# Shaping a minibinder against a Thauera head-tail connector protein

Target, a head-tail connector protein from Thauera (possibly one domain of it): MSPSLTDLKAFLRVTHDDDDALLTRLMGSALREALAWMDDARLPAVPGPAVEVDLPEDVVQGAFLLVQADYDGDPAKREGYRKAACSLLRPYSKVL

Starting design, an 83-residue minibinder: MSRKDNVIVLSALLLMISELSKREDDPEVRKIIRELENGIINVFSMSEDEIKDLLRSGLKVAEKFPGLDKKKAKEYVDYFINR

Structure prediction before any mutation:
Amino acid sequence: MSPSLTDLKAFLRVTHDDDDALLTRLMGSALREALAWMDDARLPAVPGPAVEVDLPEDVVQGAFLLVQADYDGDPAKREGYRKAACSLLRPYSKVL
Amino acid sequence: MSRKDNVIVLSALLLMISELSKREDDPEVRKIIRELENGIINVFSMSEDEIKDLLRSGLKVAEKFPGLDKKKAKEYVDYFINR
């Protein structure tokens, strides 16, 4: 699964374009966090030109929940979204 | 609940929200989406019976809309309930 801004906006149920730059930044940050959990051998060795990475569906959903935690803006919900994201990412982690 | 069970439940909740969001014009759909989202946030503090009831409620609402693709979500729900 290759995540896109369109996919993220569908996940978040965002129907306007006013936050595209913010969501792109949050998605990049969330993907980097999710990828830091994973075995780097499954990823391109070095970022070159924009290269589409084929990620497991669970990893993409975990990354999108990380974006939702930050984008929602409700501190009471943030921890819940992050714990759910971590639950989806944990099976792909090198850490015991 | 096991780590695998948590992933199954979260996957079912996310799949149902994704399909149900196609019918957000319906107020019952908007209500169940809020409940499913609360399930995602609170999955680690809910009992298994509460989770099962939520999953059944989500599918029940989704079944009212024949155009929605419920197959994968139902597979996850059936797995969790019958495990």
């Amino acid at each position: 699964m290759s995540p896109s801004l369109t996919d993220l906006k569908a996940f978040l149920r965002v129907t306007h374009d006013d936050d595209d730059a913010l969501l792109t930044r949050l998605m990049g940050s969330a993907l980097r966090e999710a990828l830091a959990w994973m075995d780097d051998a499954r990823l391109p060795a070095v970022p070159g030109p924009a290269v589409e990475v084929d990620l497991p569906e669970d990893v993409v959903q975990g990354a999108f929940l990380l974006v939702q935690a930050d984008y929602d803006g409700d501190p009471a919900k943030r921890e819940g979204y992050r714990k759910a994201a971590c639950s989806l990412l944990r099976p792909y982690s090198k850490v015991l | 609940m096991s780590r695998k069970d948590n992933v199954i439940v979260l996957s079912a909740l996310l799949l149902m929200i994704s399909e149900l969001s196609k019918r957000e014009d319906d107020p019952e759909v908007r209500k169940i989406i809020r409940e499913l989202e609360n399930g995602i946030i609170n999955v680690f503090s809910m009992s298994e019976d509460e989770i099962k009831d939520l999953l059944r409620s989500g599918l029940k609402v989704a079944e009212k809309f024949p155009g929605l693709d419920k197959k994968k979500a139902k597979e996850y729900v059936d797995y969790f309930i019958n495990r």

The site is mostly helical, with the target's R13 on a loop. Binder helix 1 sets L10 against target A84 and L88, and L14 against target F11, Q61 and L65. From binder helix 2, I40, I41 and F44 cover target K77, Y81, K83 and S87. Binder E24 and E37 form salt bridges with target R13, and binder K72 forms one with target E57.

All structures and binding effects here are computed, not measured. Each trial makes replacements in the binder and is compared with the working design, the best so far.

## Trial 1: R3Q/E37D

R3Q/E37D is predicted to be helpful and becomes the working design. On helix 1, R3 holds a positive charge close to target R90; glutamine keeps the packing without the likely repulsion. On helix 2, the shorter D37 gives up the salt bridge to target R13 but packs against and hydrogen-bonds to target Y81. Either replacement could supply the gain.

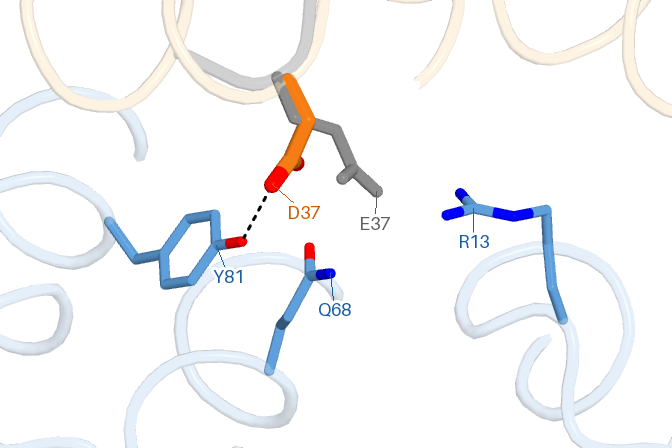
E37D near target R13, Q68 and Y81, with the old side chain gray, the new one orange and target residues blue. Only one of the repeated predictions is pictured each time, with dashes for its possible hydrogen bonds; only those that persist from model to model count as bonds in the text.

## Trial 2: I40L/F44A

I40L/F44A ranks about the same and is not kept. L40 leaves target Y81 and only grazes target L65, G80 and A84, while alanine loses the ring's packing on target K83 and S87. These helix 2 contacts appear dispensable.

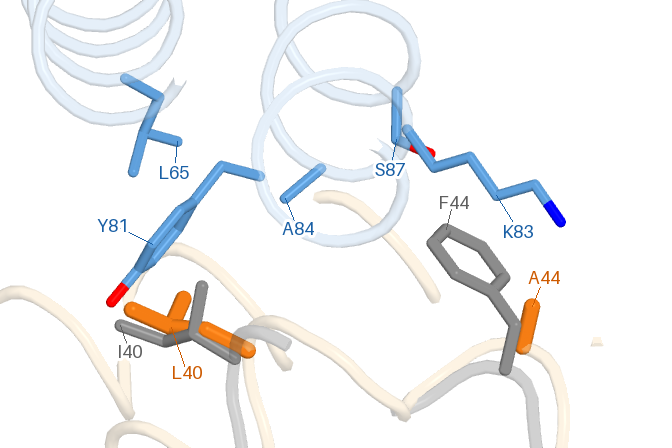
I40L/F44A beside target L65, Y81, K83, A84 and S87.

## Trial 3: N6T/S11Q

N6T/S11Q ranks better, and both helix 1 replacements are carried forward. Position 6 merely brushes target S87 before and after. S11 hardly reaches target D58 and L88, whereas the longer glutamine hydrogen-bonds to D58. Binder Q3 also gains a hydrogen bond to the backbone of target S87. The new bonds may explain the gain, though neither replacement is tested alone.

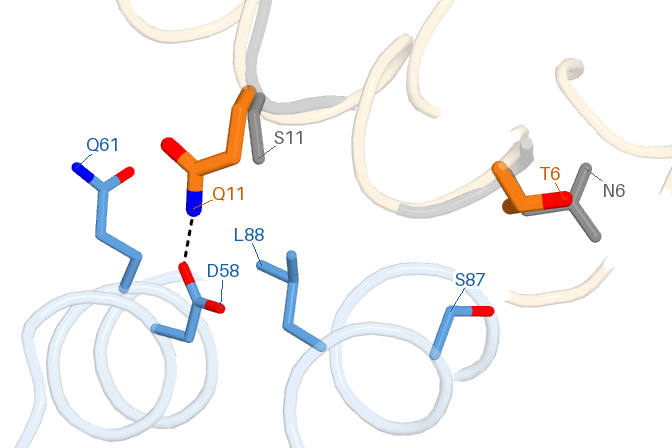
N6T/S11Q with target D58, Q61, S87 and L88.

## Trial 4: Q3W/L10V

Q3W/L10V is predicted to be very harmful. Tryptophan packs on target P91, abandoning glutamine's contacts with target S87 and R90, and binder S21 loses its packing on target R13. V10 still meets target A84 and L88, but its shorter, branched side chain may fit less well. The two effects cannot be separated.

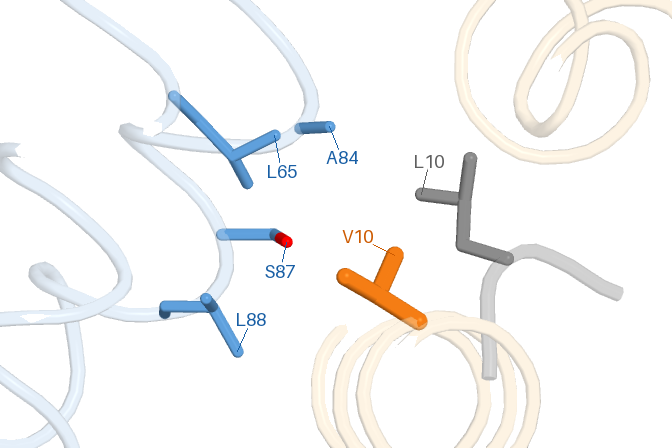
L10V among target L65, A84, S87 and L88.

## Trial 5: Q3H/L14G

With Q3H/L14G the design ranks far worse, and the model cannot place it reliably. Glycine removes the side chain that covers target F11, Q61 and L65, and it tends to weaken helices. Histidine may also disturb the contacts of Q3 with target S87 and R90.

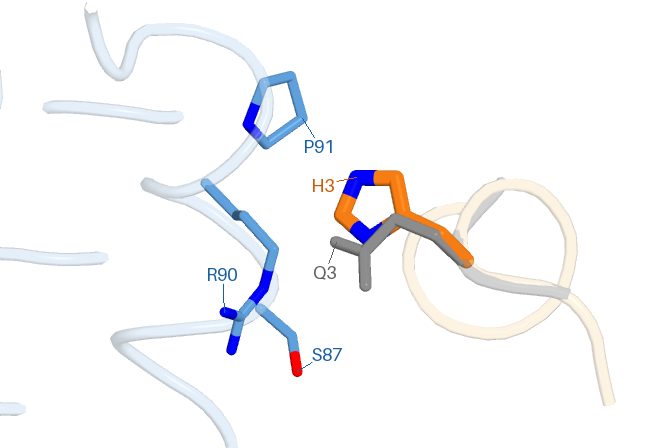
Q3H, overlaid on the earlier design's pose, near target S87, R90 and P91.

## Trial 6: L14T/F44V

L14T/F44V also ranks far worse, leaving the binding mode uncertain. Threonine is shorter and more polar than leucine, probably a poor match for target F11 and L65. Valine removes the ring lying on target K83, but the tolerance of alanine there in trial 2 points toward position 14.

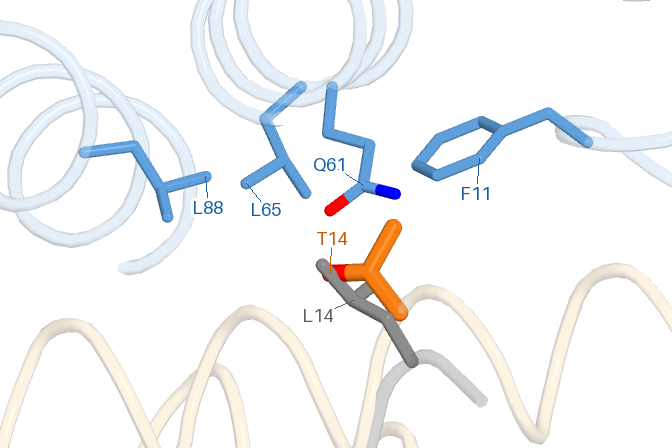
L14T with target F11, Q61, L65 and L88.

## Trial 7: L14A/I40S

The prediction for L14A/I40S is strongly harmful, with no dependable structure of the complex. Alanine suits a helix but presumably leaves a gap beside target F11 and L65. I40 touches the target only lightly, although serine could weaken the binder's own packing.

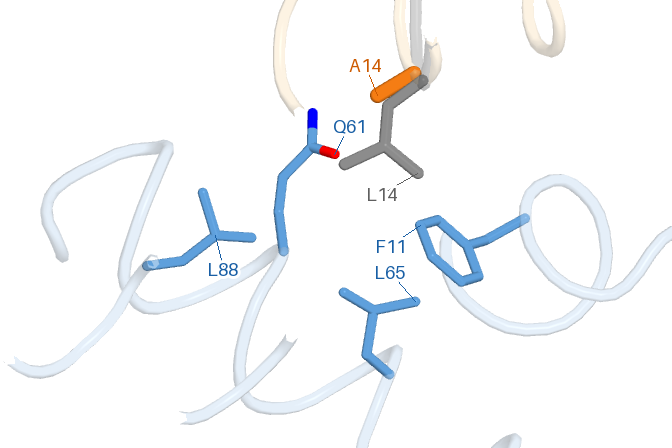
L14A, superimposed on the earlier design's pose, facing target F11, Q61, L65 and L88.

## Trial 8: L14E

L14E alone ranks far worse, and its placement is unresolved. Glutamate is close to leucine in size, but the old pose would press its charge against nonpolar target F11 and L65. The cost of stripping water from a carboxylate is a likely cause.

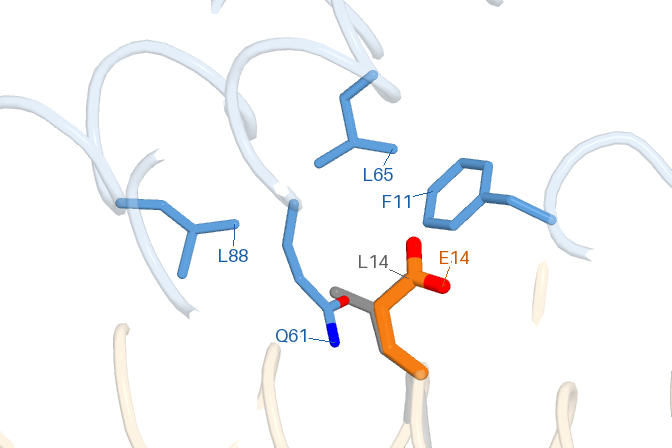
L14E on the earlier design's pose, with target F11, Q61, L65 and L88.

## Trial 9: S21D/I40M

S21D/I40M is predicted to do great harm and yields no trustworthy arrangement. S21, on helix 1, packs on target R13, so an acid might seem suitable. However, aspartate favors helices poorly and adds charge near binder E24. Methionine could also disturb the packing around position 40, so the cause remains open.

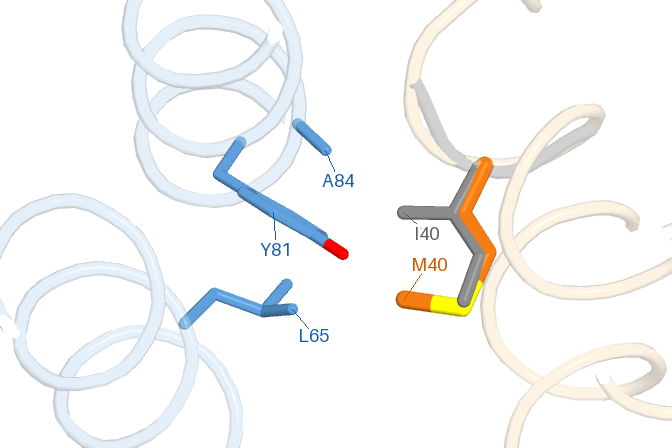
I40M, laid onto the earlier design's pose, near target L65, Y81 and A84.

## Trial 10: K31E

K31E is predicted to be harmless, but offers no gain and is set aside. Neither side chain at this helix 2 position makes lasting contact with the target, which probably explains why reversing the charge matters so little.

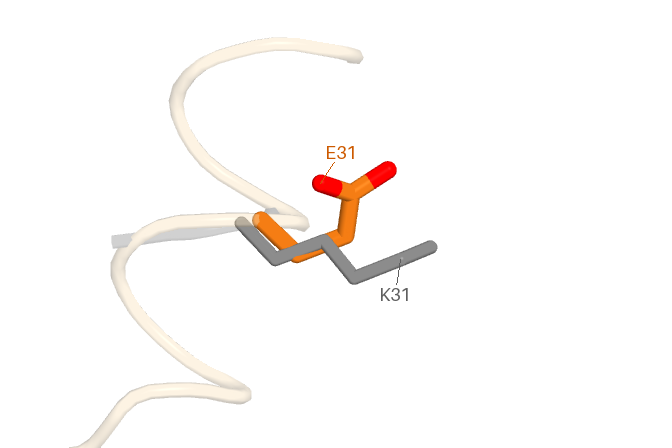
K31E, with no target residue close enough to draw.

## Trial 11: I17D/S21E

I17D/S21E ranks far worse, and the model settles on no clear complex. In the working design, I17 skims target R13 and S21 rests against it. Two more acids along helix 1 may repel each other and binder E24, and losing isoleucine may loosen the fold. A nearby arginine does not guarantee that an added acid helps.

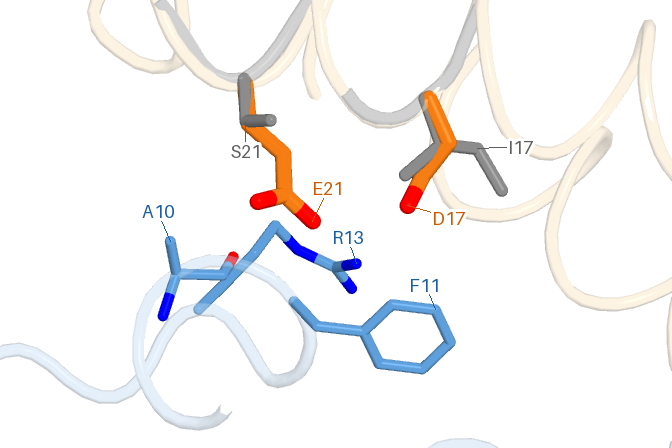
I17D/S21E, overlaid on the earlier design's pose, beside target A10, F11 and R13.

## Trial 12: I41F

I41F leaves the ranking essentially unchanged and is not adopted. The ring retains isoleucine's packing on target K77 and Y81 and adds target G80. Binder I40 now packs on target Y81 and binder I33 on target R13, while binder S21 loses that arginine. This spot seems to accept extra bulk without rewarding it.

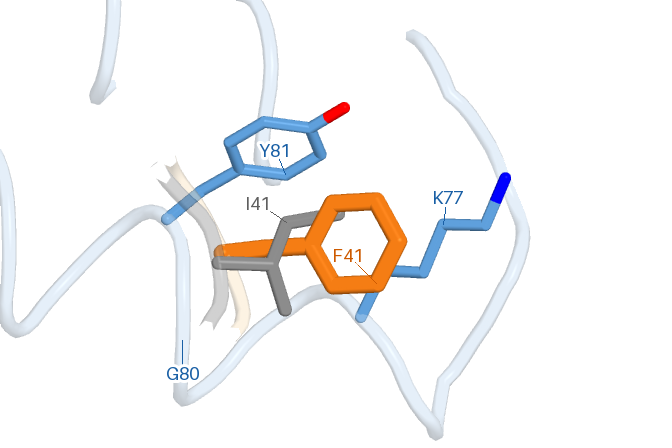
I41F against target K77, G80 and Y81.

## Trial 13: L10N/E24Y

For L10N/E24Y the predicted harm is large, and the pose is in doubt. Asparagine puts a polar amide where leucine covers nonpolar target A84 and L88. Tyrosine removes the loop charge that pairs with target R13. Either loss could be responsible.

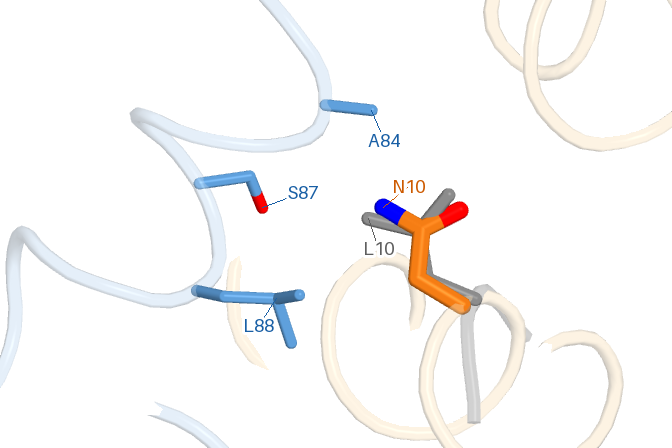
L10N with target A84, S87 and L88.

## Trial 14: L10M

L10M ranks far worse, even though methionine still packs on target A84 and L88. Binder Q3 gains contact with target P91 and loses its hydrogen bond to target S87. The contacts hardly explain so large a drop; the flexible, unbranched side chain may fit less snugly than leucine.

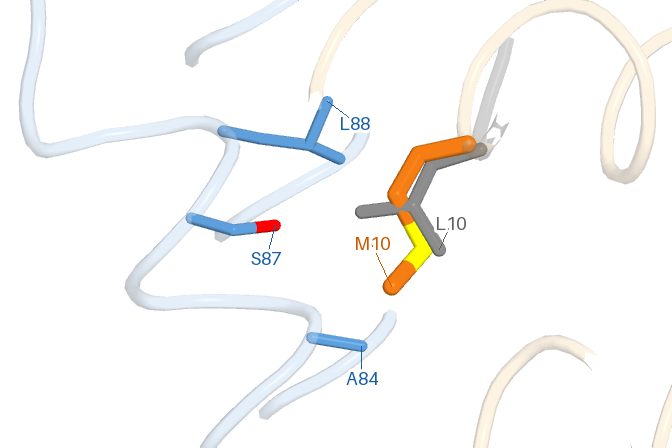
L10M next to target A84, S87 and L88.

## Trial 15: Y76K

Y76K is predicted to be helpful and joins the working design. Neither residue at this helix 4 position has a steady target contact, so the interface does not account for the gain, which may arise within the binder. Binder Q3 again loses its hydrogen bond to target S87, suggesting that this bond is not essential.

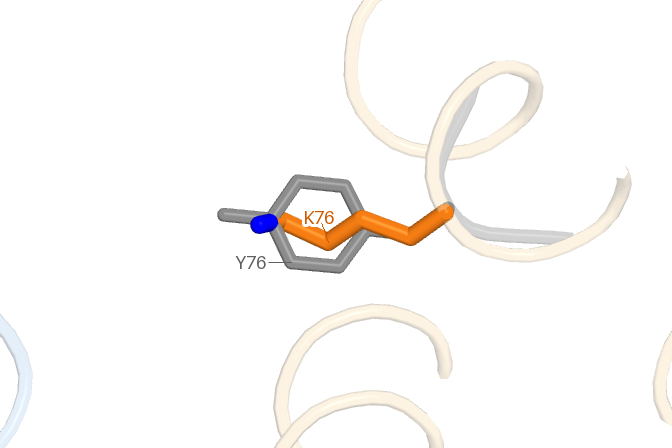
Y76K, with no target residue near enough to show.

## Trial 16: L14Y

L14Y ranks far worse, with no reliable placement on the target. Leucine in the working design packs on target F11 and L65. Tyrosine's large ring and polar hydroxyl probably cannot settle into the same space.

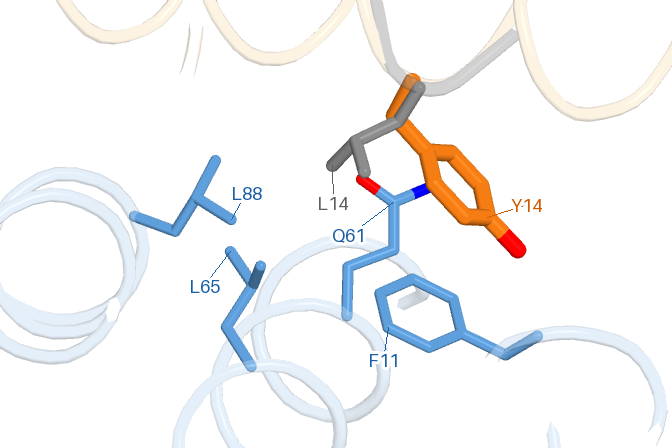
L14Y with target F11, Q61, L65 and L88.

## Trial 17: D37M/F44E

D37M/F44E is predicted to be neutral, so the working design stands. Methionine loses the hydrogen bond to target Y81 but packs on both Y81 and target Q68. E44 trades packing on target K83 for a hydrogen bond to target S87, and binder I41 gains contact with target G80. Helix 2 appears to accept varied chemistry, though a gain and a loss could be cancelling.

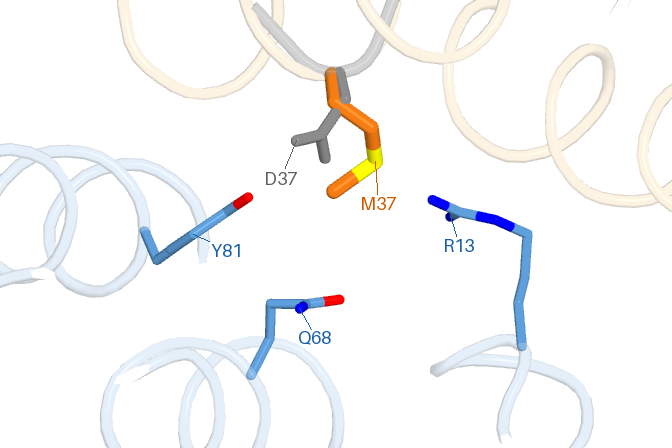
D37M near target R13, Q68 and Y81.

## Trial 18: L14F/I33P

L14F/I33P ranks far worse. F14 keeps target F11 and reaches target Q61 and F64, but loses target L65. P33 packs on target R13, which isoleucine only grazes. Binder I17 and I40 gain packing on target F11 and L65 respectively, and binder K72 pairs with target E57. Despite these additions, the ring may displace helix 1, or proline may distort helix 2.

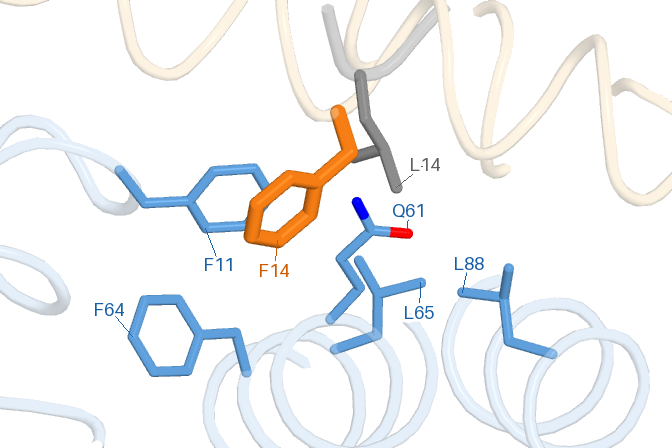
L14F among target F11, Q61, F64, L65 and L88.

## The final design: R3Q/N6T/S11Q/E37D/Y76K

The best design is the one from trial 15. It ranks far better than the start, and its interface is modelled with confidence.

Final sequence: MSQKDTVIVLQALLLMISELSKREDDPEVRKIIRELDNGIINVFSMSEDEIKDLLRSGLKVAEKFPGLDKKKAKEKVDYFINR

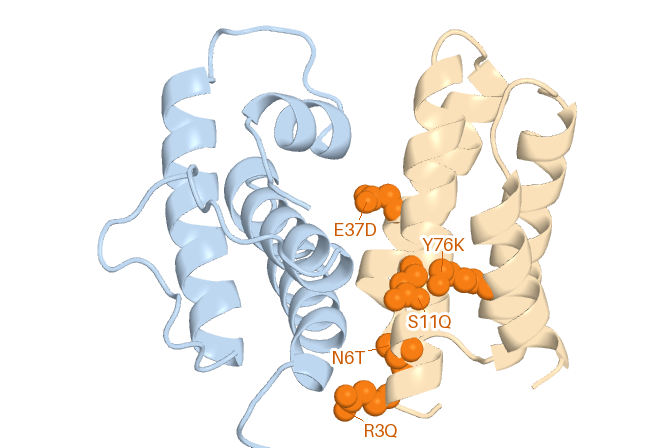
The final complex, with the target pale blue, the binder pale orange and side chains that differ from the start as orange spheres.

## What this target wants from a binder

The predictions favor two leucines on binder helix 1: L10 against target A84 and L88, and L14 against target F11 and L65. Every variant that changes either ranks far worse, and L10M, L14E and L14Y do so alone. Shape appears to matter along with hydrophobicity.

Around these leucines, the favored design places neutral Q3 beside target R90, Q11 within hydrogen-bonding reach of target D58, and D37 against target Y81. Each arrives in a paired change, so its individual worth is uncertain. Small S21 and acidic E24 meet target R13, and K76 is predicted to help without steady contact. Helix 2 is more permissive: position 41 takes isoleucine or phenylalanine against target K77 and Y81, and position 44 need not be aromatic.

The predictions argue against smaller, polar or aromatic residues at position 14, and against even a conservative replacement at position 10. With less certainty, they also disfavor a positive charge facing target R90, extra acids at positions 17 and 21, and proline at position 33.